# A nanobody against a Pseudomonas LuxR-family regulator

The target is a LuxR-family regulatory protein from Pseudomonas, possibly just one domain of it. The site is a largely helical surface near its N-terminus, and the binder is a nanobody, numbered sequentially along its chain.

Target sequence: MLTPREFHALSLIARGCTDRDISALLCVSLSTSRKYREHLHTKLSLNKSAQLAIYYLEAFPIPDPTNKNQLTSTKLSDRELQIVQLFAQGLSDKEVARKLGISDLTVRKHRSNMQSKLATSNICGLLYEAVANGWLALPLGALAKTDNAADRATAAAVGQGQGRLLS

Starting nanobody: EVQLVESGGGTVQPGGSLRLSCEVSGTILGIEFMGWDRQAPGKQRELVATIASSGNTFYADSVKGRFAISRDKDKNTVYLEMNNLKPEDTAVYYCDVGYVSRSTGRLEQSWGQGTQVTVSS

The two are predicted to dock like this:
């Protein structure tokens, strides 16, 4: 179970806050904010920041976050949508590049363009905004070895007890 | 600008109960979390309870089972029911809110002015 402080730190990380942002918002030292991030990776057994963001968004869904009620001119291209889906699965720029048959530099440029379009500075904020705008559907079926609802429900029951793989 | 209006503090005997409330108002797009911090004299501020916008609740070990946090979404009001109060619960209790500011579009956090809770032995 998460403590209140662990939940606060995770929510800030998921929204794309840097360690400096967390330090300022929670009124803790920069070294303490770094320890929160490291601790969350360990406690949740998640190795990548993107996985922390997806875990948060699956366990604590954004209530009524709908681009249906917000008029936005921001759109992601078909390629950008492909890339953001792979980032949500925890793939690095290099892994995305290999999977799509394009260069690392091209993936990094697409990431930078998406971050600019969504006014976010890192992968966590990118994924958060992608979910909030409805471009990325959750839950993802990526964390378990098997891809069916019964196995996902079993995995969720071990954690916060929420999330089903929707196919 | 957000405003936090706290109430419900006071003095009680050990074993007694208090209910704190905090109403949040202002120009906001949404609330990410609401909660309660406390600070006893000479001690660091401690986050004792948080409720997420999802409805999930989180408690410090020192208050788990004795305190209950809840929220009225219609009024953006958070409550802390404090039961079986002990002398070590004596502190100034601060309401906190993590919210998305309408004016900046960014996640911000604010605290109230605090309300004194005294558990006299």
């Amino acid at each position: 179970m998460l403590t209140p402080r662990e939940f606060h730190a995770l929510s800030l990380i998921a929204r794309g806050c840097t360690d400096r942002d967390i330090s300022a918002l929670l009124c803790v030292s920069l070294s303490t904010s770094r320890k929160y991030r490291e601790h969350l990776h360990t406690k949740l057994s998640l190795n990548k920041s993107a996985q922390l963001a997806i875990y948060y968004l699956e366990a604590f869904p954004i209530p009524d976050p709908t681009n249906k009620n917000q008029l936005t001119s921001t759109k992601l291209s078909d390629r950008e949508l492909q890339i953001v889906q792979l980032f949500a699965q925890g793939l690095s720029d290099k892994e995305v590049a290999r999977k799509l048959g394009i260069s690392d530099l091209t993936v990094r440029k697409h990431r930078s363009n998406m971050q600019s379009k969504l006014a976010t500075s890192n992968i966590c904020g990118l994924l958060y905004e992608a979910v909030a705008n409805g471009w990325l559907a959750l839950p993802l079926g990526a964390l378990a070895k098997t891809d069916n609802a019964a196995d996902r429900a079993t995995a969720a029951a071990v954690g916060q007890g929420q999330g089903r793989l929707l196919s | 600008e957000v405003q936090l209006v706290e109430s419900g503090g006071g003095t009680v005997q050990p074993g007694g109960s208090l209910r704190l409330s905090c109403e949040v108002s202002g120009t906001i797009l949404g609330i990410e979390f609401m909660g309660w911090d406390r600070q006893a004299p000479g001690k660091q501020r401690e986050l004792v309870a948080t409720i997420a916008s999802s409805g999930n609740t989180f408690y410090a070990d020192s208050v788990k089972g004795r305190f209950a946090i809840s929220r009225d979404k219609d009024k953006n009001t958070v409550y802390l029911e404090m039961n079986n109060l002990k002398p070590e619960d004596t502190a100034v209790y601060y309401c906190d809110v993590g919210y998305v500011s309408r004016s900046t579009g960014r996640l911000e956090q604010s605290w109230g002015q605090g309300t004194q809770v005294t558990v006299s032995s």

Initially, the nanobody's Phe33, Thr50, Ala52 and Phe58 surround target Phe7, while its framework Leu47 covers target Pro4, Arg5 and His8. All structures and outcomes here come from a structural model, so they are predictions that no experiment has verified.

## CDR1 and the helix from Phe7 to Arg15

Phe33Leu with Ser53Trp is predicted to reduce affinity sharply. Binder Phe33 lies against target Phe7 and His8, and Ser53 grazes target Pro63, but the variant cannot be placed reliably. Either the lost ring or the added bulk could be responsible, and the starting design remains the running best.

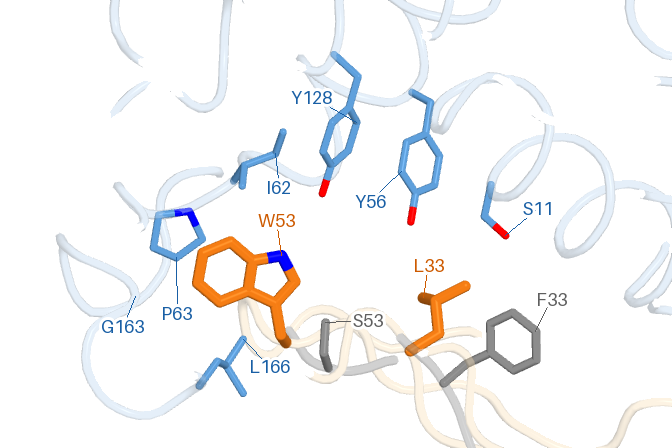
Phe33Leu and Ser53Trp with target Ser11, Tyr56, Pro63 and Tyr128; old side chains are gray, new ones orange and target residues blue. Each close-up shows one of several predicted models, with close polar atoms joined by dashes; the text follows the consensus of the predictions, so the two can differ.

Glu32Asp greatly weakens predicted binding. Binder Glu32 forms a salt bridge with target Arg15 and a hydrogen bond with Tyr56. Aspartate keeps the charge yet gives no dependable pose, which suggests that reach matters too.

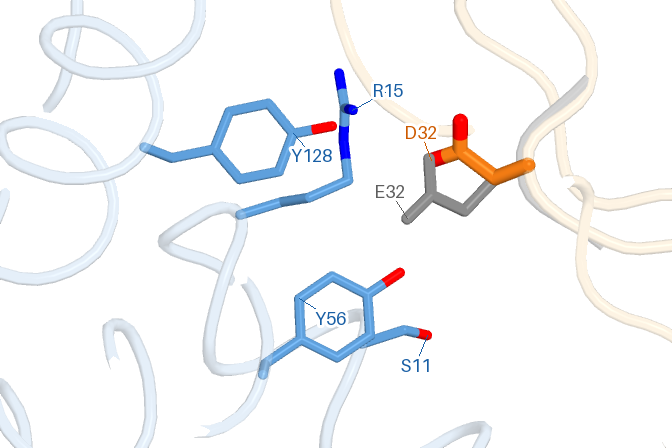
Glu32Asp, laid onto the earlier pose, with target Arg15 and Tyr56.

With Phe33Ile and Tyr59Gln, computed affinity is badly compromised. No clear binding mode emerges. Binder Tyr59 only brushes target Pro4, so I suspect the ring lost beside target Phe7 and His8, though the changes are not separated.

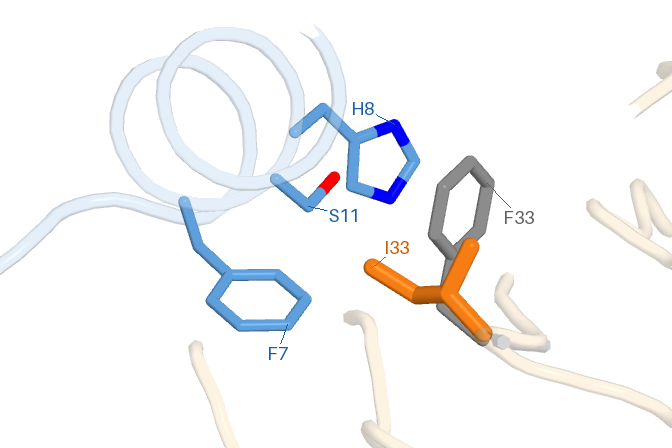
Phe33Ile on the earlier pose, with target Phe7, His8 and Ser11.

Relative to the running best, Glu32Ile with Leu107Phe probably binds far worse. Isoleucine can offer target Arg15 and Tyr56 no polar partner, and phenylalanine adds bulk where binder Leu107 meets target Leu12 and Arg15. Either could explain why the pose becomes uncertain.

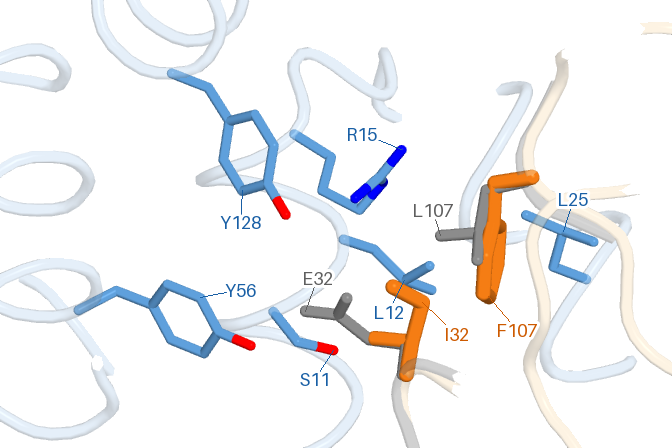
Glu32Ile and Leu107Phe on the earlier pose, with target Leu12, Arg15 and Tyr56.

## CDR3 and the Leu25 edge

Following Gln109Arg, predicted binding is enhanced. Binder Gln109 only skims target His8, Leu25 and Leu26, whereas the longer arginine lies along Leu25 and hydrogen-bonds to its backbone. That apparently outweighs the like charge of target Arg5 nearby. Binder Leu29 also picks up target Leu71, and Arg109 is carried forward.

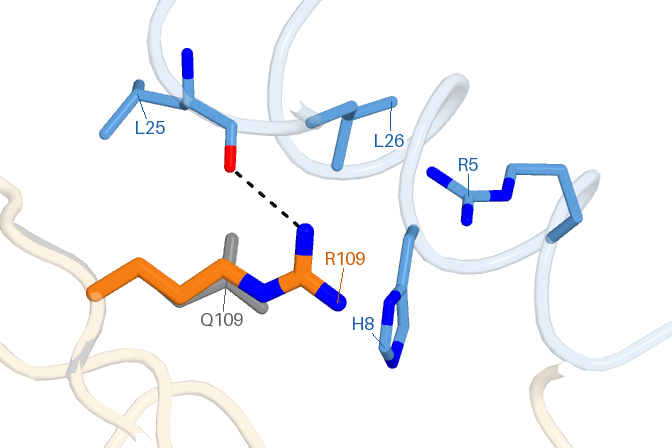
Gln109Arg with target Arg5, His8, Leu25 and Leu26.

The variant combining Phe33Tyr and Leu107Trp is expected to lose much of its affinity. It adds a hydroxyl near target Phe7 and His8 and a large ring near Leu12 and Arg15, and finds no reliable pose. Both aromatics tried at binder position 107 accompany losses, but neither is tested alone.

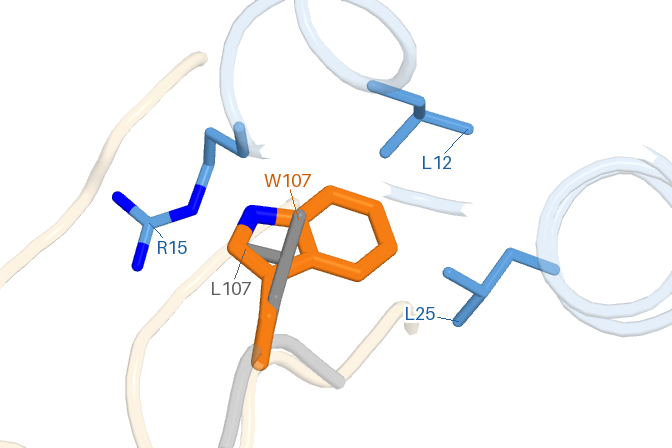
Leu107Trp on the earlier pose, with target Leu12, Arg15 and Leu25.

Phe58Pro with Arg109Leu severely weakens modelled binding. Binder Phe58 covers a hydrophobic patch of target Leu2, Pro4, Phe7 and Phe60, which proline could hardly fill, and a leucine side chain cannot hydrogen-bond to target Leu25. With no trustworthy pose, I cannot apportion the loss.

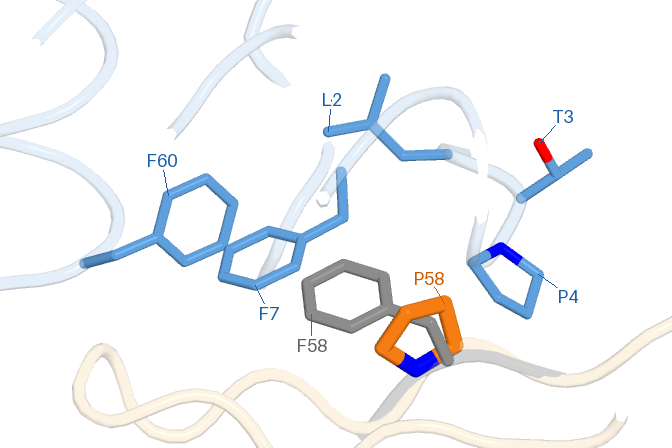
Phe58Pro on the earlier pose, with target Leu2, Pro4, Phe7 and Phe60.

## The rim at Phe60 and Leu25

For Ser54Leu, predicted affinity is heavily compromised. Binder Ser54 rests against target Phe60, seemingly an inviting neighbor for leucine, yet the complex is no longer well defined. Perhaps this spot needs a small or polar residue.

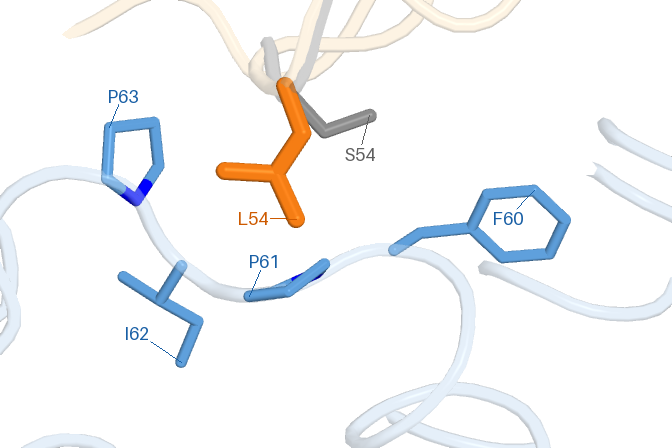
Ser54Leu on the earlier pose, with target Phe60, Pro61, Ile62 and Pro63.

Compared with the running best, Glu108Leu probably binds much worse. Binder Glu108 makes only glancing contact with target Leu25, so the contacts do not explain why the variant lacks a convincing pose.

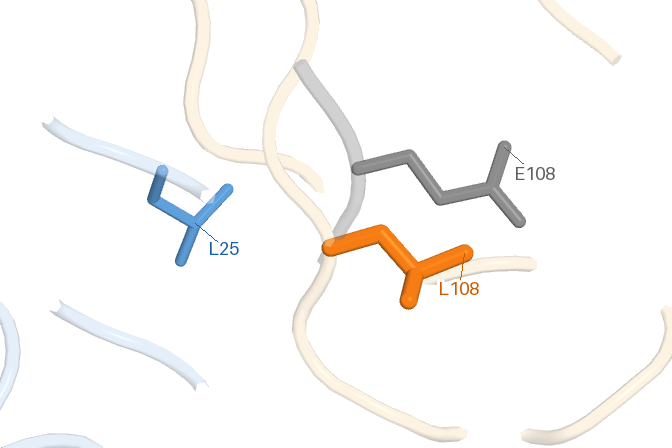
Glu108Leu with target Leu25.

After Asn56Gly and Gly105Ser, computed binding is greatly reduced. Binder Asn56 leans on target Phe60, while Gly105 has no lasting contact. Removing the asparagine side chain or altering loop flexibility at either position could account for the unsettled pose.

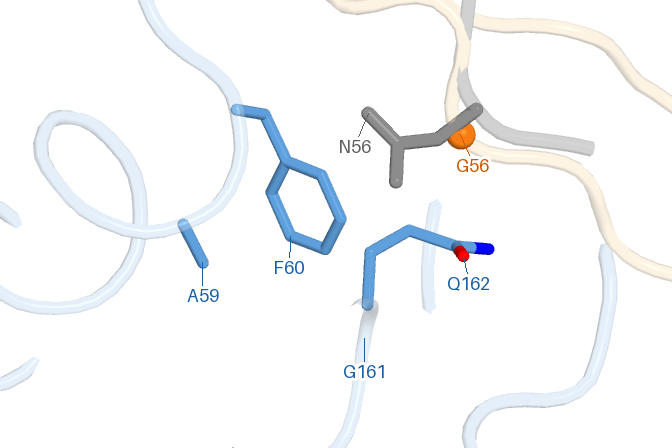
Asn56Gly on the earlier pose, with target Ala59 and Phe60.

## Around Arg15 and His8

In the modelled complex, Val100Thr is an affinity-enhancing change. Binder Val100 hardly reaches target Arg15, but threonine, of similar shape, hydrogen-bonds to it. A hydroxyl seems to suit this charged neighbor better than a methyl. Although binder Leu29 loses target Leu71, Thr100 joins the running best.

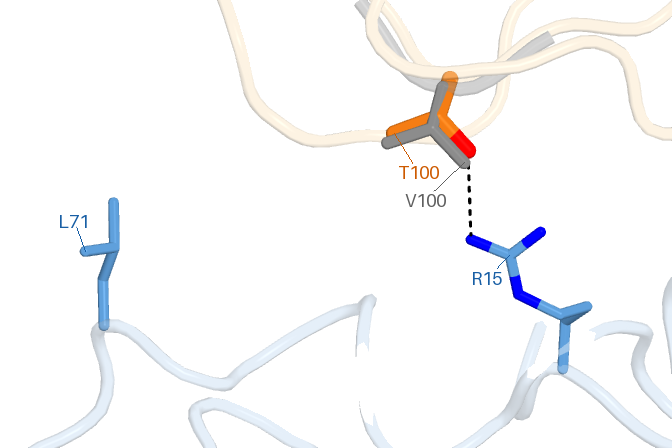
Val100Thr with target Arg15 and Leu71.

Phe33Thr weakens predicted binding drastically. Without the binder's ring against target Phe7 and His8, no reliable pose remains. Because this change stands alone, it shows that position 33 matters, probably by supplying a broad, flat surface.

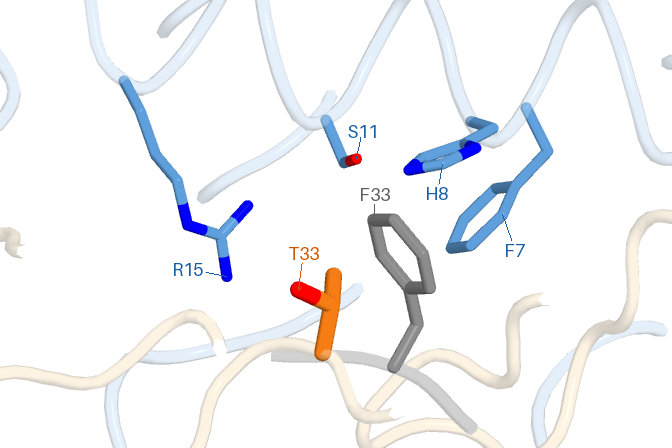
Phe33Thr with target Phe7, His8, Ser11 and Arg15.

For Phe33Trp with Gly105Arg, expected affinity is improved. Where phenylalanine met target Phe7 and His8, tryptophan lies against His8 and Leu12 and hydrogen-bonds to His8. Binder position 105 has no persistent contact before or after. The indole, an aromatic ring with a hydrogen-bond donor, is the likelier cause, but it is not isolated, and both changes are kept.

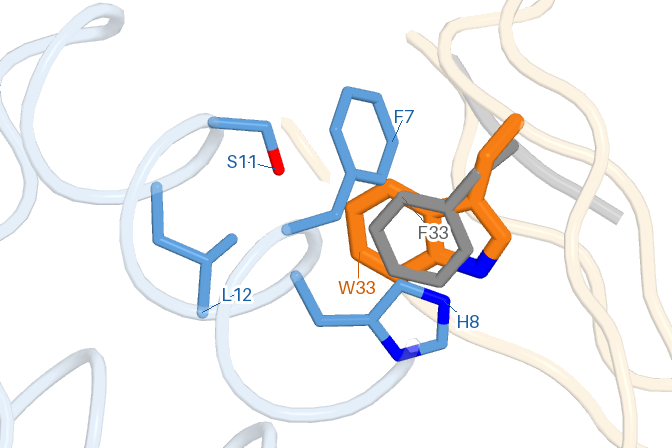
Phe33Trp with target Phe7, His8, Ser11 and Leu12.

Against the running best, Glu32Leu with Tyr59Met probably binds far worse. The nanobody adopts a different pose: position 32 leaves target Arg15 and Tyr56 for Gln82, and position 59 loses its light touch on target Thr3 and Pro4. Together with Glu32Asp, this suggests that the glutamate helps fix the orientation.

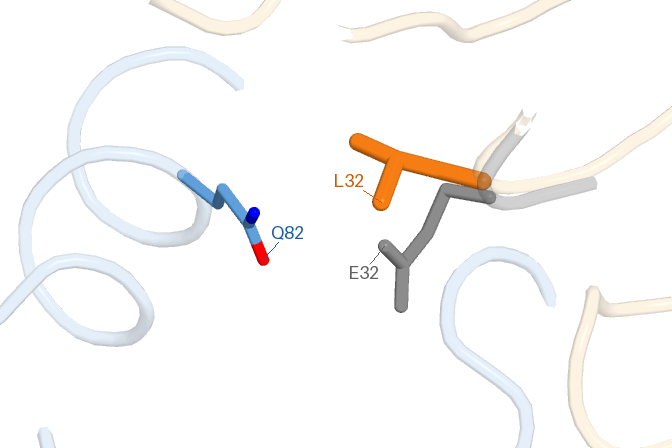
Glu32Leu with target Gln82, the old binder laid onto the new pose.

## CDR2 over Phe7

Following Ala52Lys, predicted binding falls steeply. Binder Ala52 sits directly against target Phe7, and the lysine variant cannot be positioned with confidence. A long, charged side chain presumably fits poorly in this close, hydrophobic spot.

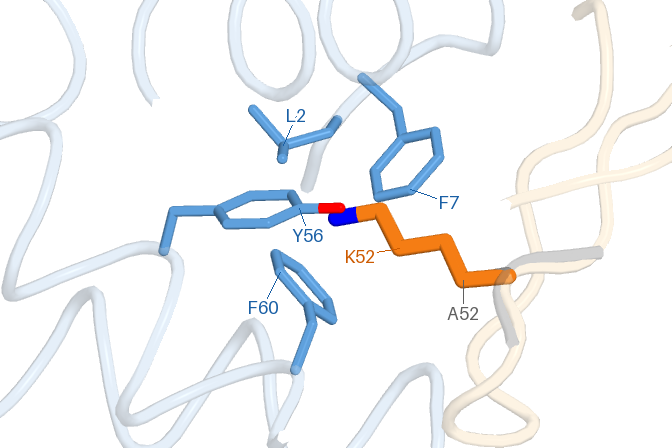
Ala52Lys on the earlier pose, with target Leu2, Phe7, Tyr56 and Phe60.

Thr50Tyr with Ser53Phe is computed to be strongly affinity-reducing. Binder Thr50 contacts target Phe7 and hydrogen-bonds to His8; tyrosine touches Pro4 and His8 but loses that bond. Phe53, like the serine, meets target Pro63. Binder Ala52 gains target Phe60, but Trp33, Arg109 and Trp111 lose their packing against target Leu12, Leu25 and Cys27, respectively. The added bulk may be prying the interface apart.

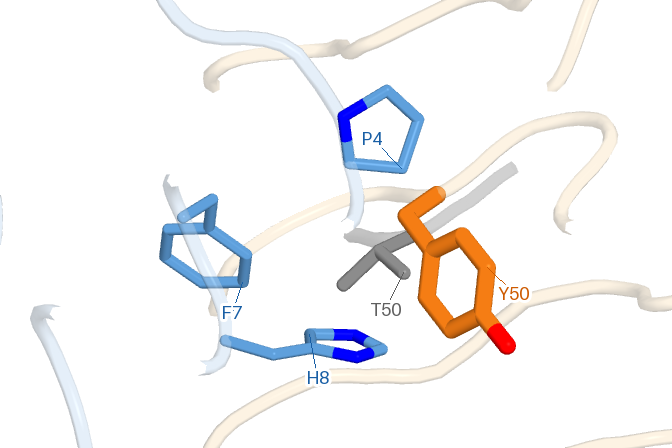
Thr50Tyr with target Pro4, Phe7 and His8.

## Leu12 and its surroundings

Gly30Arg with Gly98Leu improves predicted binding. Neither binder glycine has a stable contact. Leu98 now nestles against target Leu12, while Arg30 brings a like charge near target Arg15. Binder Trp33 gives up its Leu12 contact and moves its hydrogen bond from target His8 to Ser11, and Glu32 adds packing and a hydrogen bond with target Tyr128. The leucine pairing is the more plausible benefit, though neither change is tested alone. Both are kept.

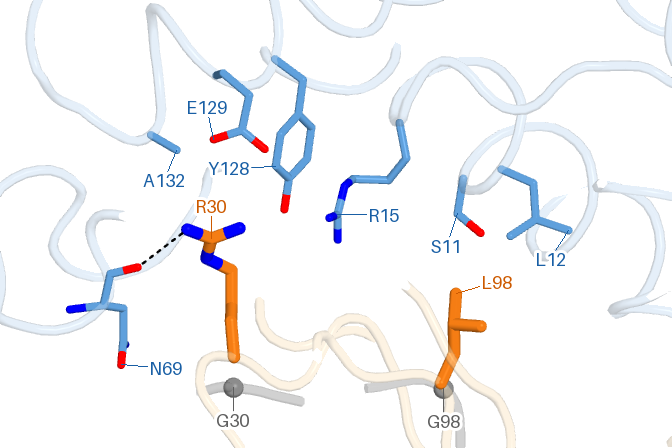
Gly30Arg and Gly98Leu with target Ser11, Leu12, Arg15 and Tyr128.

## The resulting complex

The best design overall carries Gly30Arg, Phe33Trp, Gly98Leu, Val100Thr, Gly105Arg and Gln109Arg. It is predicted to bind far better than the start, with a confidently modelled interface. Here binder Arg105 hydrogen-bonds to the backbone of target Leu71, a residue that Leu29 again contacts.

Final nanobody: EVQLVESGGGTVQPGGSLRLSCEVSGTILRIEWMGWDRQAPGKQRELVATIASSGNTFYADSVKGRFAISRDKDKNTVYLEMNNLKPEDTAVYYCDVLYTSRSTRRLERSWGQGTQVTVSS

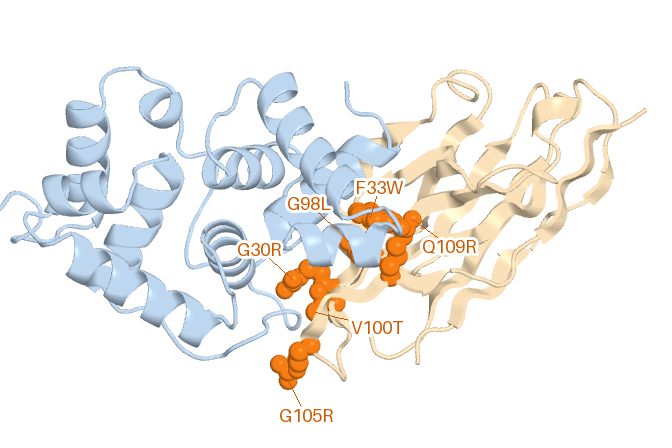
The whole final complex, with the target pale blue, the binder pale orange and side chains that differ from the start as orange spheres.

## What this target wants

The predictions favor a large aromatic at binder position 33, against target Phe7 and His8, with tryptophan in the best design. They favor a full-length glutamate at 32 for target Arg15, Tyr56 and Tyr128, and a small hydroxyl-bearing residue at 100 for Arg15. Arginine at 109 suits the backbone of target Leu25, and leucine at 98 appears to suit target Leu12.

On the other side of the site, the favored arrangement keeps Phe58 over the target's hydrophobic patch, Leu47 over Pro4, Arg5 and His8, and compact Thr50, Ala52 and Ser54 beside target Phe7 and Phe60.

The predictions argue against shortening Glu32, putting a small residue at 33, or introducing Lys52, Leu54 or Leu108. Aromatics at 50, 53 and 107 also look risky, though that evidence comes only from paired changes.